Tuning a nanobody against an Achromobacter HPt domain

How do you cover a largely helical surface where greasy leucines and methionines sit among charged and polar side chains? Burying the hydrocarbon is favorable, but any polar group buried with it needs a partner to replace the water it loses. That is the problem posed by this site on the HPt domain-containing protein from Achromobacter kerstersii, and the binder is a 112-residue nanobody (VHH). All the structures and binding effects described here come from computation, and none has been measured in a laboratory.

Target: MKEKDPLEAGTSPSRPTALALDQDQNMASPDVTALVLPPRPEDRERRHEQRVRMISDLTAADPARIRTLASAFVKANDVDKQQLRRLHDNGDRLALRQLAHRIKGAAQMMGDTQLVAHCTALGAACIDSKASPFTLTRCVHNMEDAMREFGESCERMAQEADGPPP

Starting nanobody: EVQLVESGGGLVQAGGSLRLSCVASGITISNNVIAWYRQPPGNERDWVATIGRKVAEYADSVKGRFTVSRDNAKNTLYLQMNSLEPEDTATYYCWDVESNIWGQGTLVTVSS

Folding the sequences together gives this model.
């Protein structure tokens, strides 16, 4: 007889106790997805300025390099958004998790803490057996929104880097 | 025929050190933003470190143990890995972010 391990993970649900508690634990690593709030619109400029600071540090504030790097991120971001949508439409949770981890690395590199949080939330939802399809879809939509804002920031940076010299 | 080629991977005991190299040809990588990623067996590709013109950033899991550096005269990026742990076992890739070119990877295996 196999184990029931209804999952080992769920051997017996014993106490789903806490099912609800996952939200509450706050510190639990895979479950943090339910705690990621949508970003506040009034903070949009501060998030942009954080991204600008990171790219300026990486490029030593060189306008030509800022433009090149920001443009590269716009192009990669567009491709990744299309792939995210395709993988979600196909229901491919493993590939969604893999994509979220790759994008998370790029977001970390650029200091985009909101995109990092949403990538983390989507990755966790992809492997959480308790995550409903609605939860997964919400994580994907939230990540798409964060990626759009990231792309808009990068477009602004590329245009501002073309400004005349002082 | 632009490419990045990683080398320096191999088998090492836990606690040991390795230095990986990423040599560019067909492009100049001086001052480019270049990243190291790694893909553990059967898992996703994770960001490790990035070097820009004057700064480097590291993932929390490697901070303090890994150092990225660049030799512009040799068109080469390095990743010095110290205090290696079995969890560092992965294929390591370099990525020139600005040209979107990846290397083919070099395998690092850390045995306990």

Numbering runs sequentially along each chain and follows no antibody scheme. Mutations are always in the nanobody, and each design is compared with the reference, meaning the best sequence so far. The first reference is the starting nanobody, which has no reliably modelled binding mode.

Design 1. Gly52Pro+Lys54Arg+Val97Thr gives weaker predicted binding. The first two mutations are in CDR2 and the third is in CDR3. Neither this variant nor the start settles convincingly on the target, so there are no contacts to explain the difference. The start remains the reference.

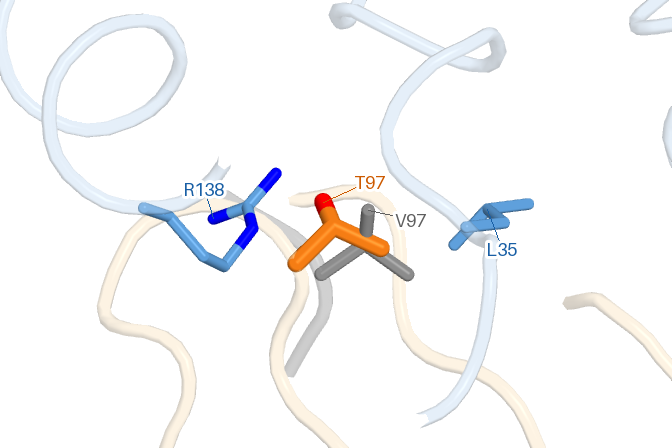
Val97Thr near target Leu35 and Arg138, with the old binder laid onto the new pose; in the close-ups, old side chains are gray, new ones orange and target residues blue. Throughout, dashed lines are the polar contacts of just the one model drawn; only those that persist from model to model count as bonds in the text.

Design 2. With Ser30Lys+Arg53Val+Lys54Arg, the modelled interface improves and a credible pose appears. In CDR2, Val53 forms a backbone-to-backbone hydrogen bond with target Leu58 and rests against target Thr59, Ala60 and Arg65, while Arg54 also lies against that alanine. Lys30 in CDR1 finds no lasting partner. A compact, neutral valine plausibly suits a spot beside the target's Arg65 better than another arginine does, although the mutations are not tested separately. This becomes the reference.

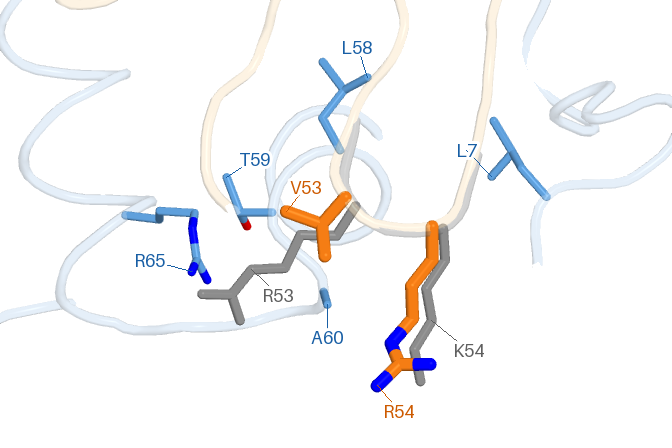
Arg53Val+Lys54Arg with target Leu58, Thr59, Ala60 and Arg65, the old binder laid onto the new pose.

Design 3. Val55Ile leaves predicted affinity essentially unchanged. Both side chains at this CDR2 position lie against target Asp57 and Leu58, so the extra methylene finds no new partner. The pose shifts and framework Asp46 comes against target His101, with no clear net benefit. The reference keeps valine.

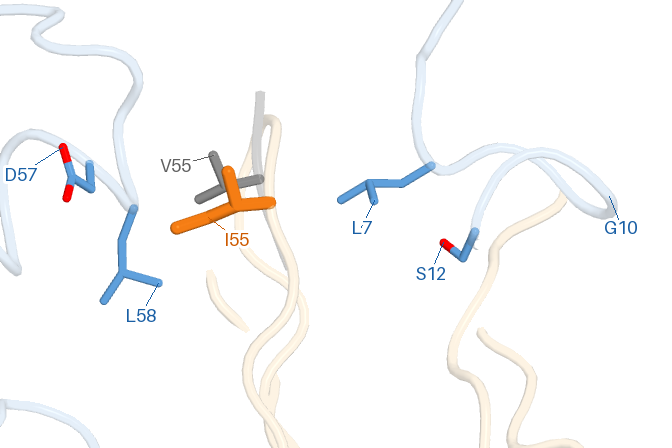
Val55Ile shown with target Asp57 and Leu58.

Design 4. Predicted binding is much weaker for Asn31Phe+Gly52Leu+Val53Arg+Arg54Ser, which no longer has a dependable pose. In the reference, the backbone of CDR1 Asn31 hydrogen-bonds to target Arg65, Gly52 grazes target Leu58, and Val53 and Arg54 cover the stretch from there to target Ala60. Restoring arginine at 53 may bring like charges together, and leucine at 52 may crowd the loop, but any of the four mutations could be responsible. None is kept.

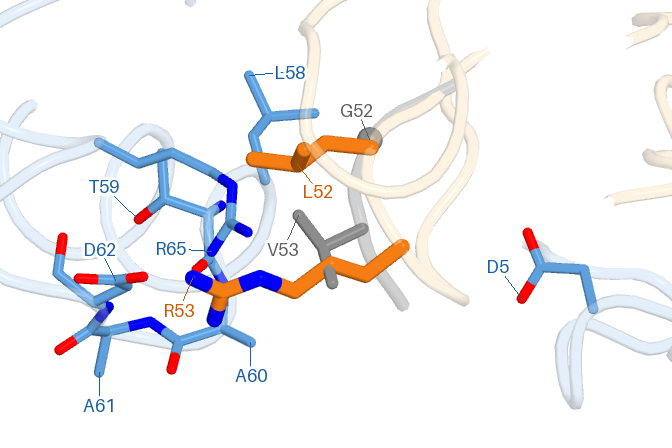
Val53Arg+Gly52Leu near target Leu58, Thr59, Ala60 and Arg65, the variant laid onto the earlier design's pose.

Design 5. Gly52Leu+Arg54Gln+Glu57His makes the modelled interface deteriorate sharply. These CDR2 positions previously met target Leu58, Ala60 and Met54, respectively, and the variant cannot be placed with any certainty. As in design 4, Gly52 and Arg54 are replaced together, so suspicion falls on both. The reference stands.

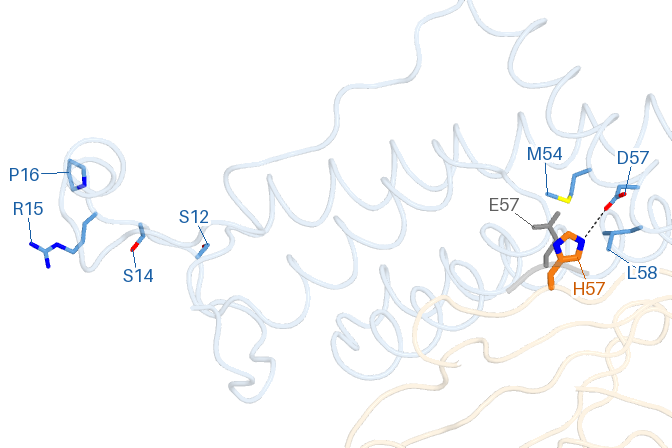
Glu57His with target Met54, Asp57 and Leu58.

Design 6. For Glu98Met, predicted affinity is higher. Glutamate at this CDR3 position packs only against target Thr68, whereas methionine also reaches target Arg65 and Leu69. A flexible, nonpolar side chain can lie along a leucine and an arginine's hydrocarbon stem without the cost of desolvating a carboxylate, which is a likely reason for the gain. The pose also shifts, engaging the target's N-terminal segment: binder Arg54 forms a salt bridge with Glu3, binder Ser69 meets Ala9, and binder Arg70 pairs backbones with Leu7. Met98 is carried forward.

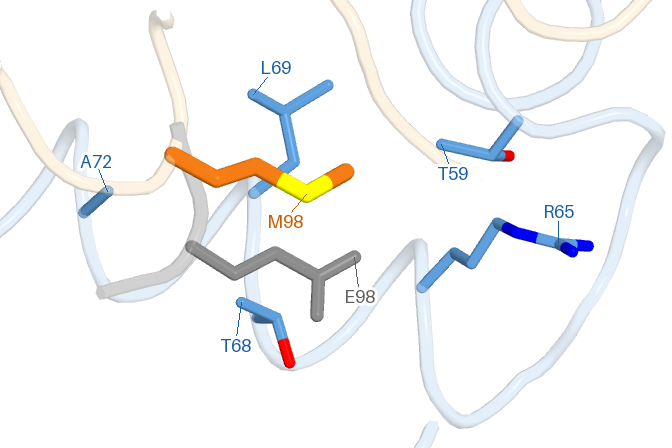
Glu98Met with target Arg65, Thr68 and Leu69.

Design 7. Ala35Pro+Gly52Phe+Val53Ile lowers predicted affinity greatly, and no trustworthy pose remains. Ala35 in CDR1 only brushes target Met109 in the reference, and Gly52 is similarly light on target Leu7 and Leu58. Proline removes a backbone NH and could disturb the nanobody's strand, while added bulk at 52 or 53 could break Val53's backbone pairing with target Leu58. The causes cannot be separated, and design 6 remains the reference.

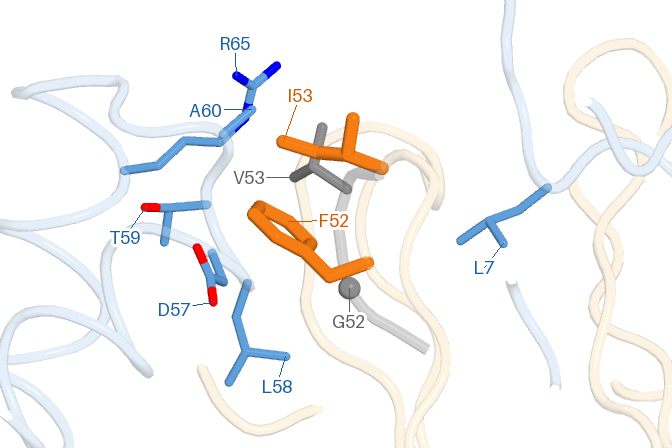
Val53Ile+Gly52Phe near target Leu7, Leu58, Thr59 and Arg65, the variant laid onto the earlier design's pose.

Design 8. The modelled interface deteriorates with Lys30Gln+Ile51Phe+Tyr58Trp. Position 30 gives up a faint contact with target Asp5. In CDR2, Phe51 leans on target Leu7 as isoleucine did, and position 58 trades a glancing contact with target Pro16 for one with Ala9. The larger rings thus add little, and the shifted pose loses binder Arg45's backbone hydrogen bond to target His101, along with the contacts to target Glu3 and Ala9 made by binder Arg54 and Ser69. The mutations are dropped.

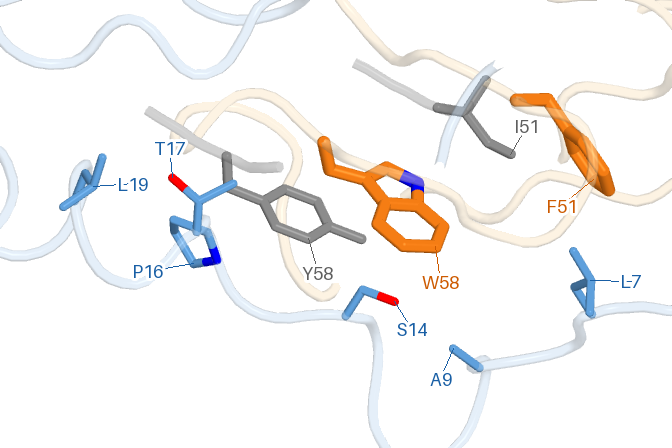
Tyr58Trp+Ile51Phe with target Leu7, Ala9 and Pro16.

Design 9. Asn31Gly+Gly52Val+Met98Ile has far weaker predicted binding and no well-defined pose. The reference holds target Arg65 through hydrogen bonds and packing from Asn31, and through Met98, which also covers target Thr68 and Leu69. Branched isoleucine may lack methionine's reach, and Gly52 again acquires a side chain, but no single mutation can be blamed. The reference is unchanged.

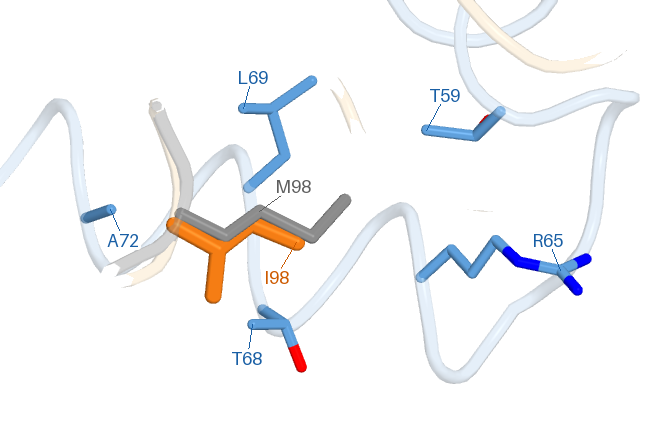
Met98Ile near target Arg65, Thr68 and Leu69, the variant laid onto the earlier design's pose.

Design 10. Asn31Arg results in lower predicted affinity. The backbone hydrogen bond and packing against target Arg65 survive, but asparagine's additional hydrogen bond gives way to a positive charge close to that arginine. Repulsion is a reasonable explanation. The pose shifts as well, parting binder Ile51 from target Leu7, Val53 from target Arg65 and Arg54 from target Glu3. Asn31 stays in the reference.

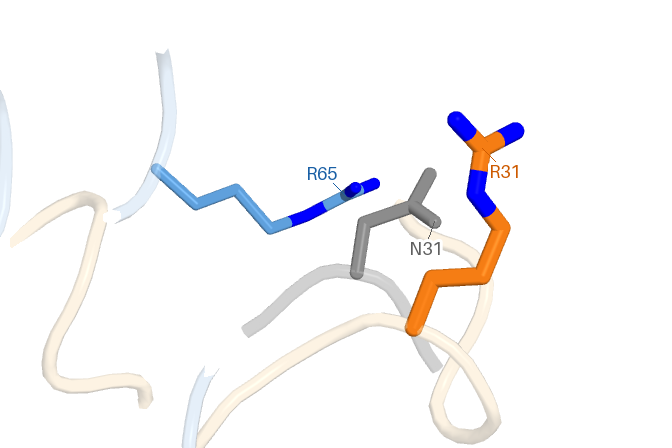
Asn31Arg beside target Arg65.

Design 11. On making Thr50Asn+Val55Ala+Tyr58Trp, the modelled interface deteriorates severely and the placement becomes uncertain. Of these CDR2 residues, Thr50 sat against target Met109 and Val55 against target Asp57 and Leu58, while Tyr58 hardly reached target Pro16. A more polar residue at 50 and a smaller one at 55 probably strip away nonpolar packing, though the tryptophan may also contribute. Nothing is retained.

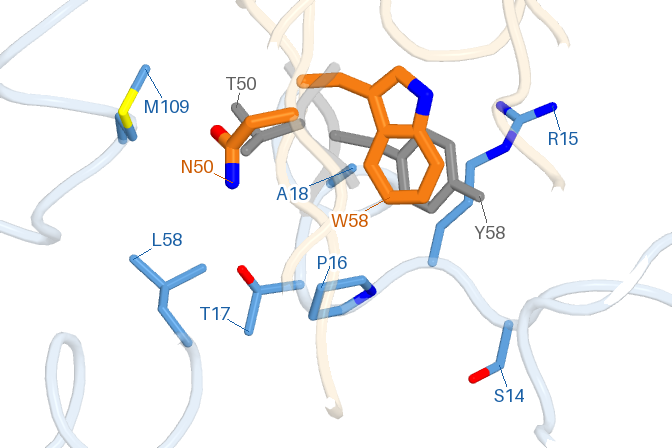
Tyr58Trp+Thr50Asn with target Pro16, Leu58 and Met109.

Design 12. Glu57Arg makes predicted binding stronger. Arginine packs against target Leu19 and Met54 just as glutamate did, and binder Arg45 even loses its backbone hydrogen bond to target His101, so the contacts do not account for the gain. Reversing a charge in the neighborhood of the target's Asp57 might help, but that is conjecture. This is the new reference.

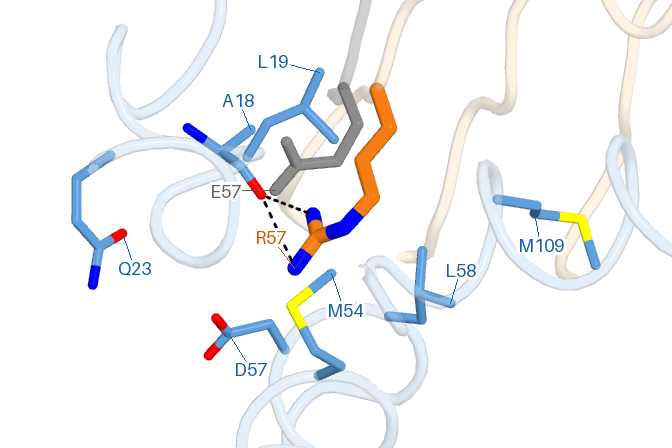
Glu57Arg with target Leu19, Met54 and Asp57.

Design 13. Predicted affinity is higher with Asn31Gly+Asn32Leu+Val55Ile+Ala56Thr. Gly31 keeps the backbone hydrogen bond to target Arg65, so the asparagine side chain is dispensable here. Position 32 has no persistent contact before or after, and Thr56 gives up alanine's slight contacts with target Leu7 and Ser14. Ile55 adds target Met54 to its packing on Asp57 and Leu58.

In the shifted pose, binder Arg54 leaves target Glu3 to lie along target Asp57 and pair backbones with it, while Ile51 loses target Leu7 and Val53 loses target Arg65. A closer fit of CDR2 along the helix may outweigh those losses. Val55Ile alone was neutral in an earlier background, so the credit belongs to the set, and all four mutations enter the reference.

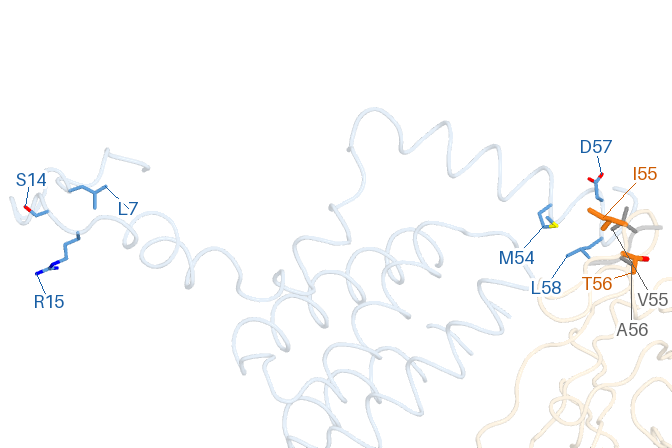
Val55Ile+Ala56Thr with target Leu7, Ser14, Met54, Asp57 and Leu58.

Design 14. Arg57Lys weakens predicted binding. In the current reference, Arg57 packs on target Met54 and also hydrogen-bonds to the backbone of target Gln108 and Met109. Lysine keeps the packing but loses those bonds as the pose shifts. Since the charge is the same, arginine's reach and broad hydrogen-bonding guanidinium group seem to matter. Arginine stays.

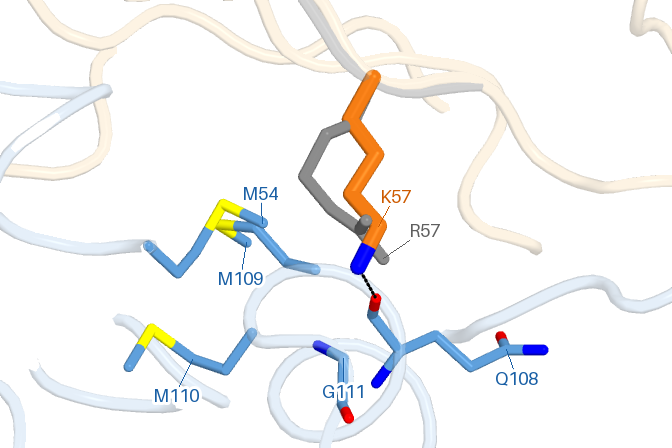
Arg57Lys with target Met54, Gln108 and Met109, the old binder laid onto the new pose.

Design 15. With Ile55Lys, predicted affinity is much lower. Lysine gains a salt bridge to target Asp57 but gives up isoleucine's packing on target Met54 and Leu58, and binder Arg57 loses its hydrogen bond to the backbone of target Gln108. The ion pair apparently cannot make up for the lost hydrophobic contact and the disturbed neighbor. Isoleucine is kept.

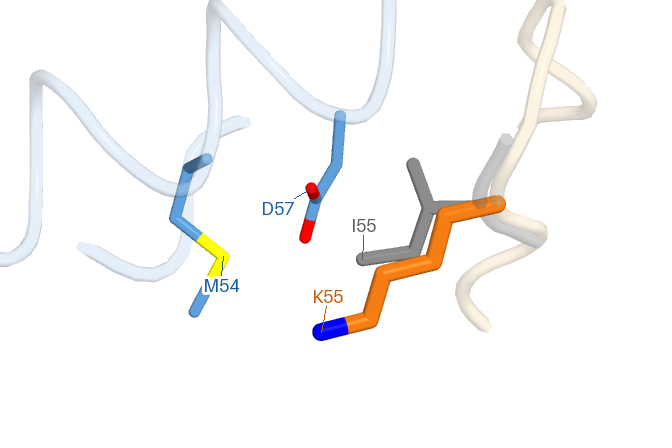
Ile55Lys with target Met54 and Asp57, the old binder laid onto the new pose.

The best overall is design 13, which has a confidently modelled interface and far stronger predicted binding than the start. It carries Ser30Lys+Asn31Gly+Asn32Leu+Arg53Val+Lys54Arg+Val55Ile+Ala56Thr+Glu57Arg+Glu98Met.

Final nanobody: EVQLVESGGGLVQAGGSLRLSCVASGITIKGLVIAWYRQPPGNERDWVATIGVRITRYADSVKGRFTVSRDNAKNTLYLQMNSLEPEDTATYYCWDVMSNIWGQGTLVTVSS

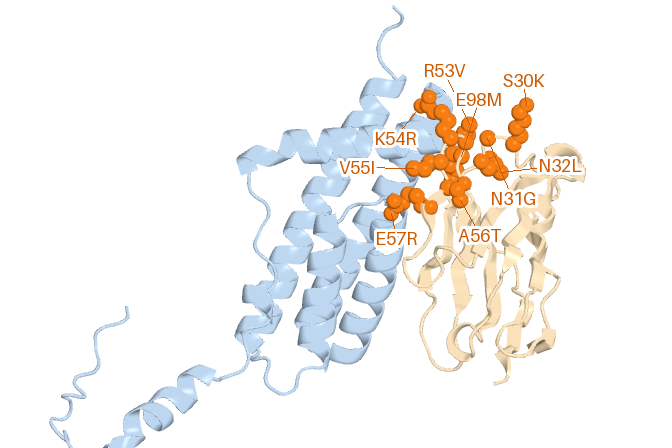
The whole final complex, with the target in pale blue, the binder in pale orange and the side chains that differ from the start as orange spheres.

So what does this target want? The predictions favor nonpolar cover for its methionines and leucines, held in place by backbone hydrogen bonds. In CDR2, compact Val53 and Arg54 pair backbones with target Leu58 and Asp57, respectively. Position 55 suits a branched hydrophobic residue over target Met54 and Leu58, and position 57 suits arginine, which reaches the backbone of target Gln108 and Met109. In CDR3, flexible Met98 spans target Arg65, Thr68 and Leu69, while position 31 in CDR1 can serve that arginine with its backbone alone.

The supporting contacts are mostly untested individually. Binder Trp47, Thr50, Trp95 and Val97 surround target Met109, Val33 meets target Leu58, and framework Glu44, Arg45 and Asp46 supply polar contacts around target Gln98 and His101.

The predictions argue against a positive side chain at 31 beside target Arg65, against lysine in place of Arg57, and against trading the packing at 55 for a salt bridge. They also favor leaving binder Gly52 alone: every design that replaces it fares worse, although always in company with other mutations.